The starting design is a nanobody that lies against a helix and the N-terminal segment of its target, the addiction module toxin RelE from the Patescibacteria group. Nothing here was tested in an assay: all structures and effects on binding are a model's predictions.

Target sequence: MYHKHYTKRFQKSFKKVIRSGKIKREEVEFVINILASGDKLAPNYQDHPLHGRFDGFRECHVKGDLLLMYYIKNQELVLVLFDIGTHSELF

Starting nanobody, numbered sequentially along the chain: QVQLVESGGRLVQTGGSLRLSCAASGDTPSIDLVGWFRQAPGKEREFVAAIYMDSGSIYYADSVAGRFTISRDNAKNTVALQMNSLKPEDTAIYYCAAQLKVNLNYGFQYWGQGTQVTVSS

Co-folded model of the target and the binder:
Amino acid sequence: MYHKHYTKRFQKSFKKVIRSGKIKREEVEFVINILASGDKLAPNYQDHPLHGRFDGFRECHVKGDLLLMYYIKNQELVLVLFDIGTHSELF
Amino acid sequence: QVQLVESGGRLVQTGGSLRLSCAASGDTPSIDLVGWFRQAPGKEREFVAAIYMDSGSIYYADSVAGRFTISRDNAKNTVALQMNSLKPEDTAIYYCAAQLKVNLNYGFQYWGQGTQVTVSS
């Protein structure tokens, strides 16, 4: 079980994404709830580690081209929600 | 505070059907999301299906989509999982889990004790 930490960066991006109408808050929170439980996401979310500059981060596909970028502090049991957006918005 | 009790797990043959039920008691109006998870021996627990109790939005794992159907009965405070076209790979302990509206800092916090489903070849 992980405590959710919504970073300031994530919160700003999340508001933009919800206002755009691309996705409902509930759809994003569902994915976050699975991750926060420590459970494996289904393969269709394409959850995988990032490398290089973002070594230690993970990303998954929440819906269509919308990506969730996150990492886990295993010793503190914290799920850090870092950013959300399209590939070009995040990278 | 919420208590969850699963029922309906048993031994069935490949291709068979089974219906699981999750009965909720306690502060049931506070429940936001109910999910089914499963854990096979030697494997990590995995998501199966979930339903948001107010909106009725439903989510399935790809491995069960088209074969399993989640439904709710708000009057009876129950959530059911209809499992059709069962495969040996569906063999697992099935857990009902809930997230409350007032405790969104975590994922699913309340868990049932589990019910065993065994699908024979």
């Amino acid at each position: 079980m992980y405590h959710k930490h919504y970073t300031k960066r994530f919160q700003k991006s999340f508001k933009k994404v919800i206002r755009s109408g691309k996705i409902k808050r509930e759809e994003v929170e569902f994915v976050i709830n699975i991750l926060a439980s420590g459970d494996k996401l289904a393969p269709n979310y394409q959850d995988h580690p990032l490398h290089g500059r973002f070594d230690g981060f993970r990303e998954c596909h929440v819906k269509g081209d919308l990506l969730l970028m996150y990492y886990i502090k295993n010793q503190e049991l914290v799920l850090v929600l870092f950013d959300i957006g399209t590939h070009s918005e995040l990278f | 505070q919420v208590q969850l009790v699963e029922s309906g797990g048993r031994l069935v043959q490949t291709g068979g059907s089974l219906r699981l039920s999750c009965a909720a008691s306690g502060d049931t109006p506070s429940i936001d999301l109910v999910g089914w998870f499963r854990q096979a021996p030697g494997k990590e627990r995995e998501f199966v299906a979930a339903i948001y109790m107010d909106s009725g939005s439903i989510y399935y794992a790809d491995s069960v989509a088209g074969r399993f159907t989640i439904s709710r009965d708000n009057a009876k405070n129950t959530v059911a999982l209809q499992m059709n076209s069962l495969k040996p790979e569906d063999t697992a302990i099935y857990y009902c889990a809930a997230q409350l509206k007032v405790n969104l800092n975590y994922g699913f916090q309340y868990w049932g004790q589990g019910t065993q489903v065994t699908v024979s070849s």

The binder's CDR2 and framework F47 gather around target F30, while binder L33 and Q99 meet target N33. Framework F37 touches target I34 and D39, and R45 forms a salt bridge with D39. CDR3 runs along target Y2, H3 and K4. Each step makes substitutions in the template, the best design so far.

What do Y59→N, N105→S and G107→E do together? The variant ranks far lower. In the template, Y59 rests on target F30, N105 lies against target H3, and G107 grazes the helix. The variant cannot be placed reliably, and no single substitution can be blamed.

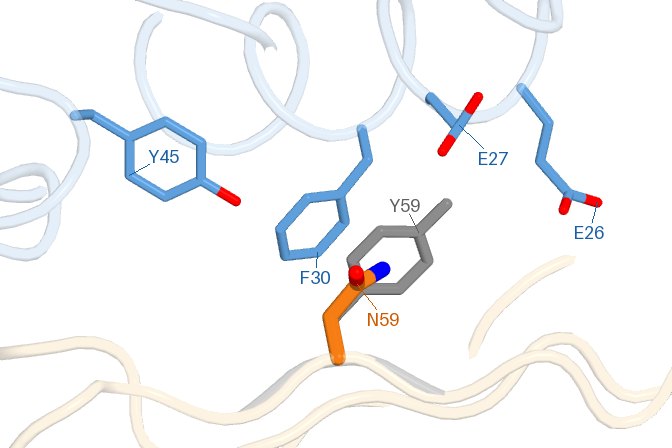
Y59→N overlaid on the template's pose near target E26, E27 and F30, with the old side chain gray, the new one orange and the target blue. These views use one predicted model apiece and draw its polar contacts as dashes; only those that persist from model to model count as bonds in the text.

How does Y52→F in CDR2 fare? It is a poorer predicted binder. The ring still contacts target E26 and F30, but the hydrogen bond to the F30 backbone is gone. The missing hydroxyl probably costs more than a new bond from binder Y106 to target K4 repays.

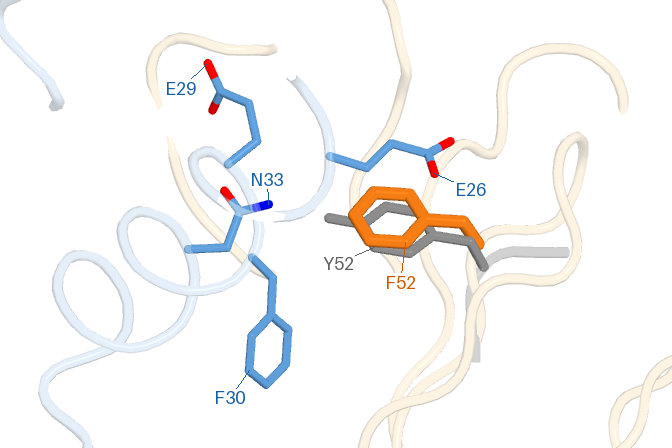
Y52→F beside target E26, E29, F30 and N33.

What follows from F108→D in CDR3? The model finds binding far less likely. F108 bonds to target S37 through its backbone, which aspartate also has, yet no dependable pose emerges. This suggests the side chain matters too, with a charge ill suited near target I34.

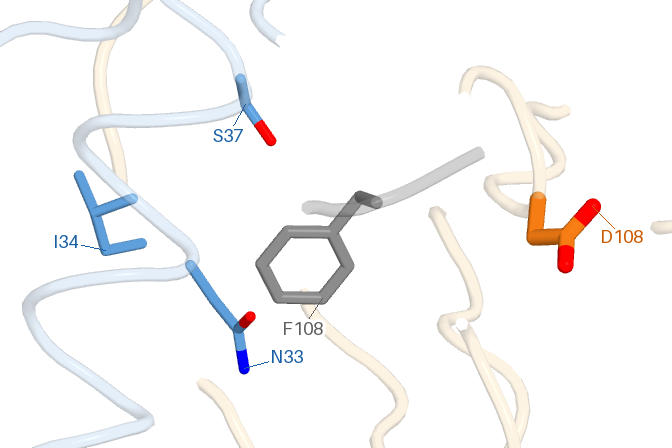
F108→D overlaid on the template's pose near target N33, I34 and S37.

What about its neighbor, Q109→L? This substitution is predicted to strengthen binding and enters the template. Glutamine had no lasting target contact, whereas leucine settles against target M1. Pairing two nonpolar side chains may explain the gain.

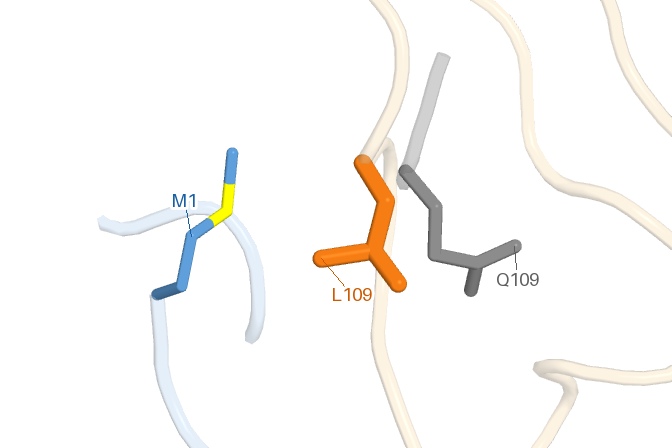
Q109→L beside target M1.

How does V102→T in CDR3 compare? It scores above the template and is carried forward. Threonine has a similar shape to valine but is more polar. Neither touches the target steadily, so contacts do not explain the result.

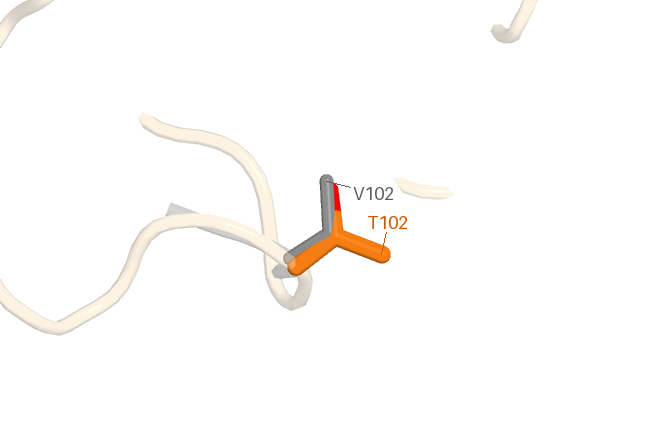
V102→T, with no target residue close enough to draw.

What happens with G107→Y? The design ranks far lower. Glycine sits just within reach of target K4, N33, A36 and S37, and with tyrosine the pose becomes uncertain. There is probably no room for a ring here.

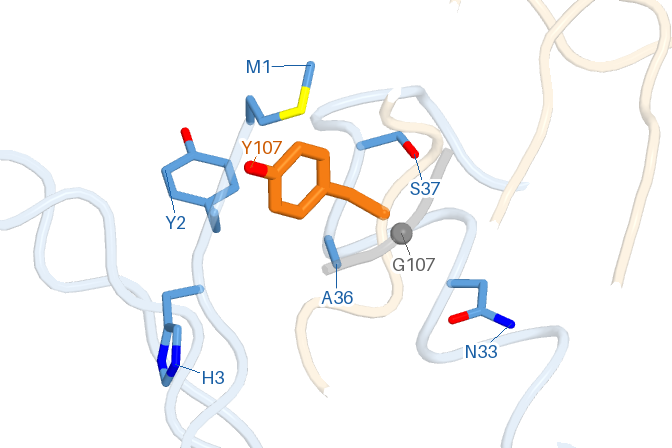
G107→Y overlaid on the template's pose near target N33, A36 and S37.

What does T28→V do in CDR1? Predicted binding is about the same, so the template stays. Neither residue holds a target contact, which fits the indifference to losing a hydroxyl.

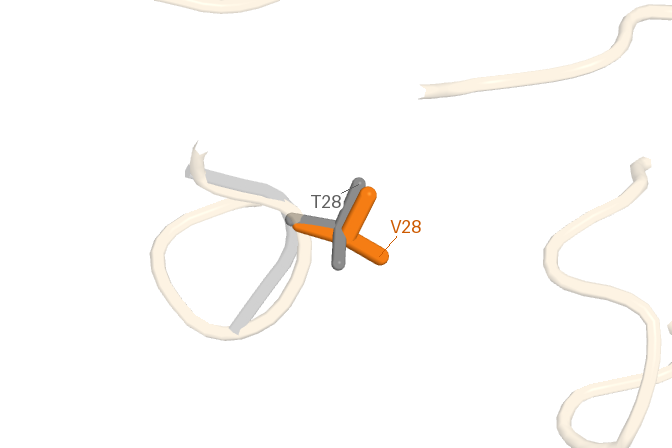
T28→V, with no target residue in range.

And D54→E in CDR2? It ranks about level with the template and is not kept. Neither acid engages the target. Elsewhere, binder D62 leaves target N44, apparently at little cost.

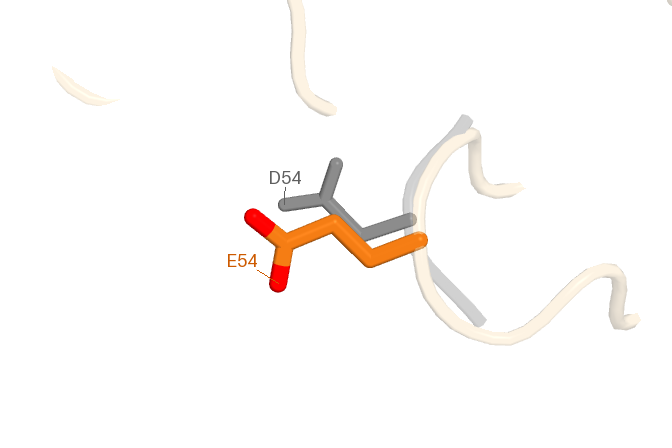
D54→E, with no target residue nearby to show.

How does the model judge F108→W? It is a much poorer predicted binder. Phenylalanine lies against target N33 while bonding to S37, but tryptophan yields no trustworthy placement. Since aspartate also fared badly, the site seems to need both nonpolar character and the right size.

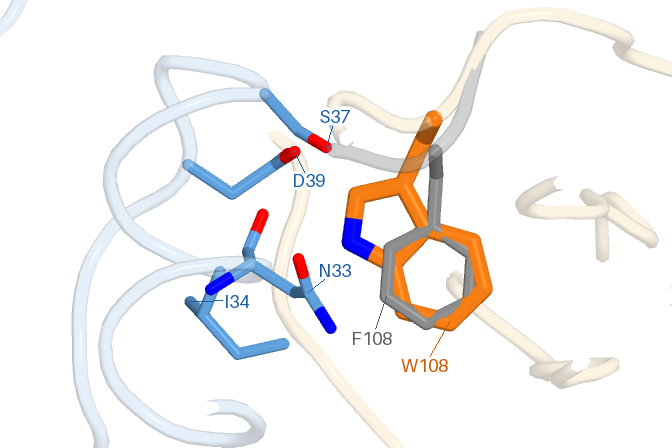
F108→W overlaid on the template's pose near target N33, I34, S37 and D39.

What is the effect of L33→A in CDR1? It is predicted to weaken binding greatly. Leucine presses against target N33, and with alanine the model cannot settle on a pose. A methyl group is probably too short to fill that space.

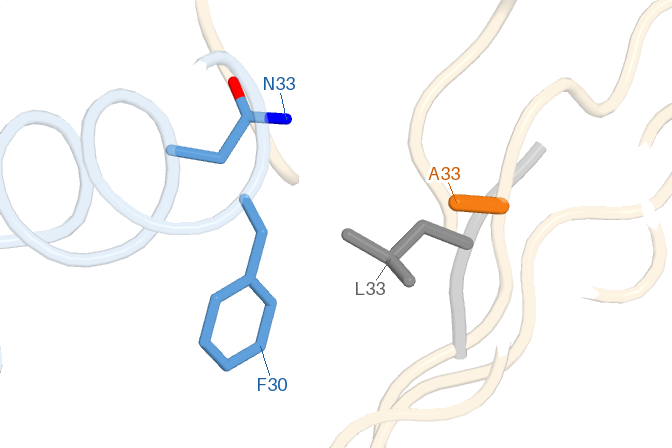
L33→A beside target F30 and N33.

Where does S55→R leave the design? It scores far below the template. Serine hydrogen-bonds to target E26, and although arginine could in principle pair with that acid, no reliable pose results. The CDR2 turn may accommodate only a short donor.

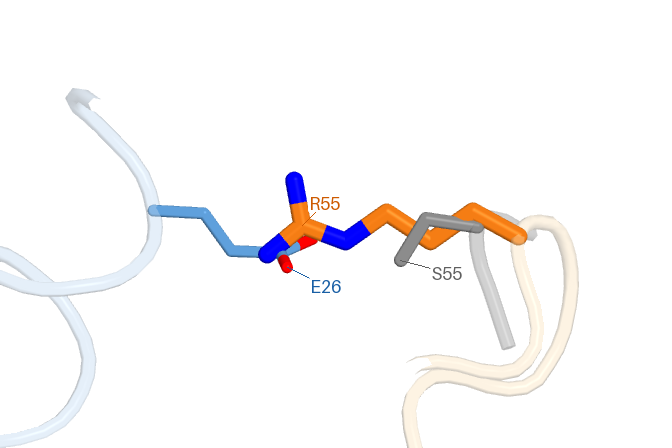
S55→R overlaid on the template's pose near target E26.

What comes of combining S55→H, Y59→S and Y106→L? By the model, the variant is far less likely to bind. The original residues contact target E26, F30, and Y2 with H3, respectively. The variant's position is unresolved, and any of the substitutions could be responsible.

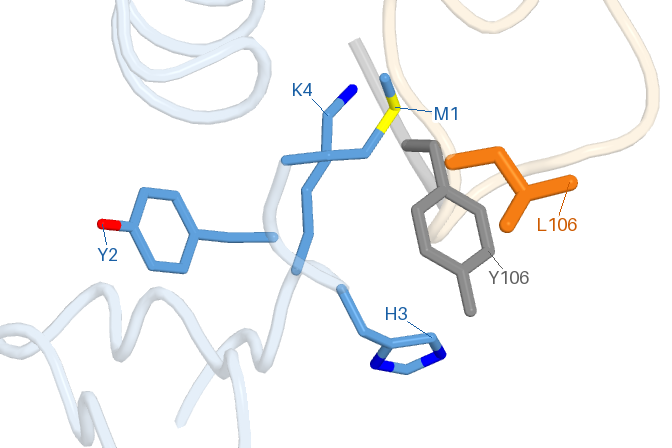
Y106→L overlaid on the template's pose near target M1, Y2, H3 and K4.

How do L33→E, N105→E and F108→W fare as a set? They rank far lower. L33 and F108 both meet target N33, and N105 meets H3 and K4, but the variant has no clear pose. F108→W did comparable harm alone, so the glutamates cannot be judged separately.

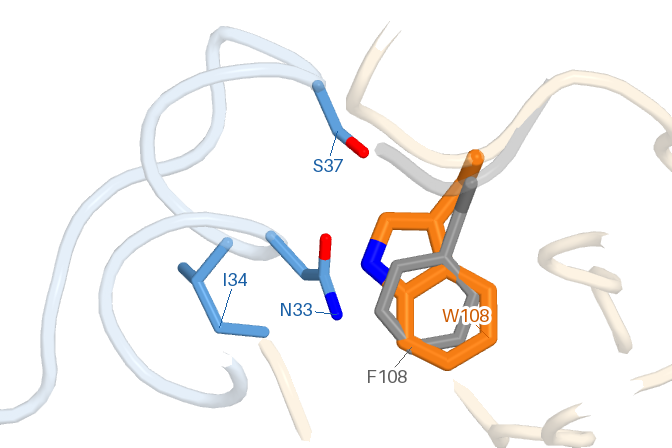
F108→W overlaid on the template's pose near target N33, I34 and S37.

What does Y106→H change in CDR3? It makes a far poorer predicted binder. Tyrosine spans target Y2 and H3, while histidine keeps only H3. The smaller, more polar ring probably covers this patch too poorly.

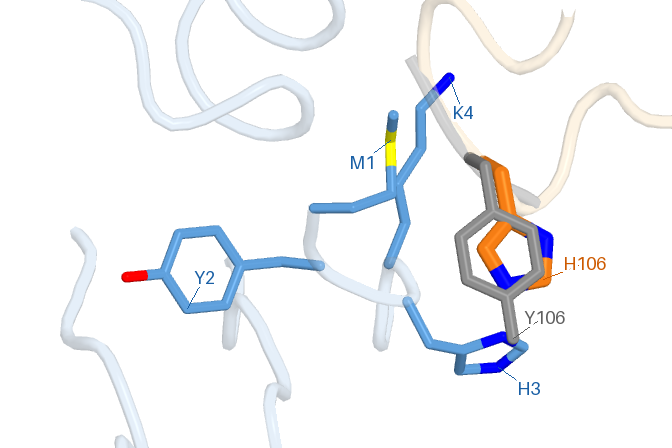
Y106→H beside target M1, Y2, H3 and K4.

What about D32→H, I58→L and N103→D, one in each CDR? The variant ranks higher and becomes the template. None of these positions steadily touches the target before or after, and binder L109 even loses target M1. The contacts offer no explanation, and the credit belongs to the set.

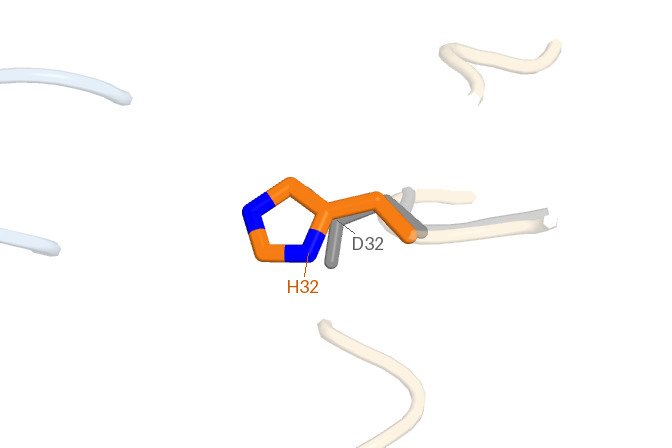
D32→H, with no target residue close enough to draw.

How does G107→L turn out? Binding is predicted to be much weaker. Glycine's light contact with the target gives way to an uncertain pose, as it did with tyrosine. Crowding would explain both, as would a loop shape that needs glycine's flexibility.

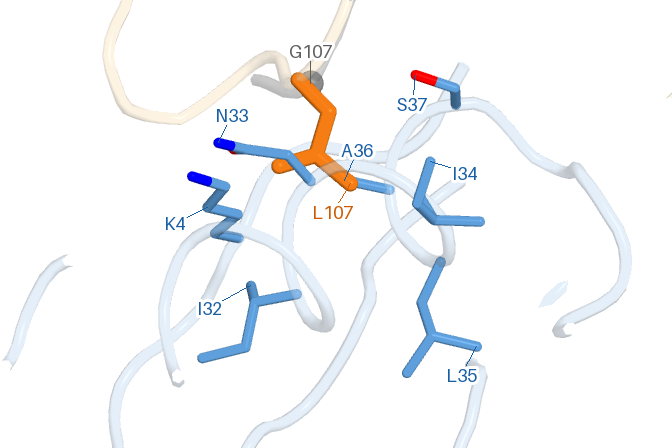
G107→L overlaid on the template's pose near target K4, N33, A36 and S37.

What results from S57→N, Y59→N and L104→I? The combination scores far below the template. S57 bonds to target E26, Y59 covers F30, and the L104 backbone bonds to K4. The variant lacks a credible placement. Every variant altering Y59 has ranked far lower, but each carried other substitutions too.

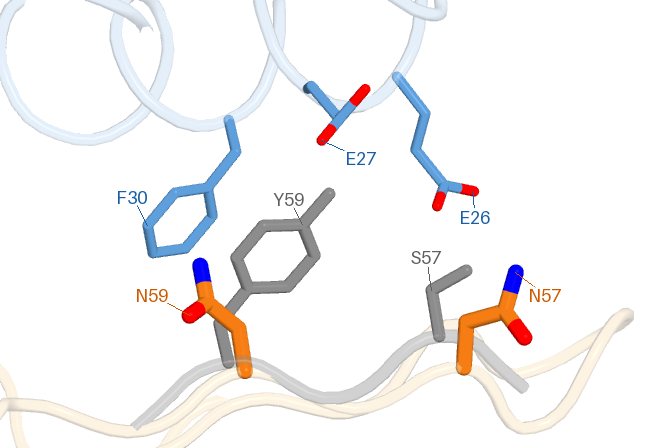
Y59→N and S57→N overlaid on the template's pose near target E26, E27 and F30.

What does L33→A do in the current template? It again ranks far lower. This time there is a pose, in which alanine no longer reaches target N33 and binder Y52 loses its bond to the F30 backbone. Leucine may therefore help position CDR2 as well.

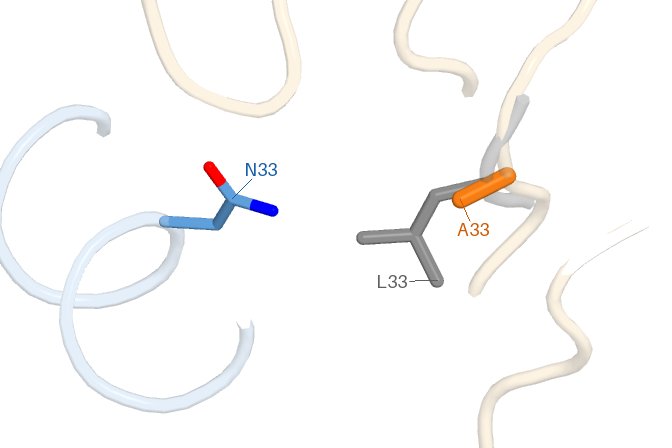
L33→A beside target N33.

How does L33→I compare? It is less likely to bind, by the model, though the drop is smaller than with alanine. Isoleucine only brushes target N33, and binder Y52 loses its bonds to F30 and N33, although L109 regains target M1. With side chains of equal size, the branching pattern seems to matter.

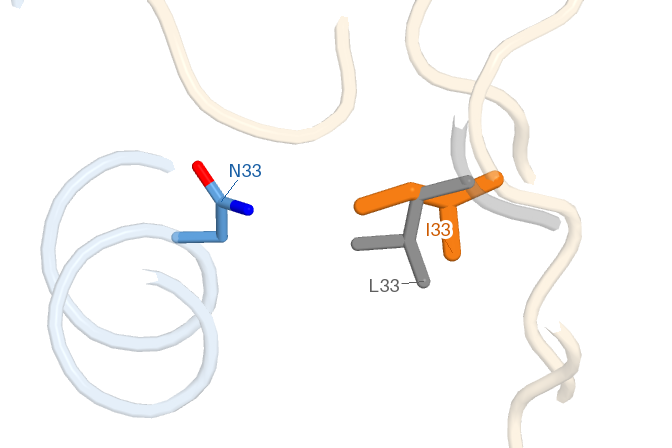
L33→I beside target N33.

The best design overall carries D32→H, I58→L, V102→T, N103→D and Q109→L. It ranks far higher than the start, and its interface is predicted with confidence.

Final sequence: QVQLVESGGRLVQTGGSLRLSCAASGDTPSIHLVGWFRQAPGKEREFVAAIYMDSGSLYYADSVAGRFTISRDNAKNTVALQMNSLKPEDTAIYYCAAQLKTDLNYGFLYWGQGTQVTVSS

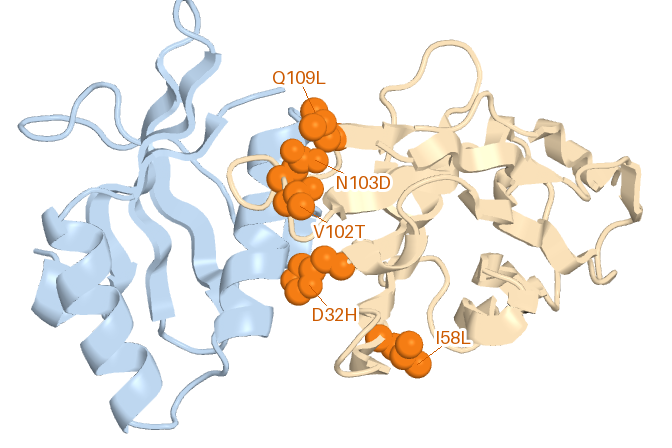
The final complex, with the target pale blue, the binder pale orange and side chains that differ from the start as orange spheres.

For this target, the predictions favor preserving the central contacts. The target helix wants leucine at binder position 33 against N33, phenylalanine at 108 near S37, and tyrosine at 52 to cover F30 and hydrogen-bond to it. Small serines at binder 55 and 57 serve target E26. At the target's N-terminus, binder Y106 covers Y2 and H3, while the backbone of 104 and 105 bonds to K4. Binder F37, R45, F47, Y59 and Q99 also hold their contacts in the best design, though none was varied alone.

The predictions argue against bulk at binder 107 or 55, a charge or larger ring at 108, a shorter or differently branched residue at 33, histidine at 106, and removal of the Y52 hydroxyl. The predicted gains come instead from positions that began with no steady target contact.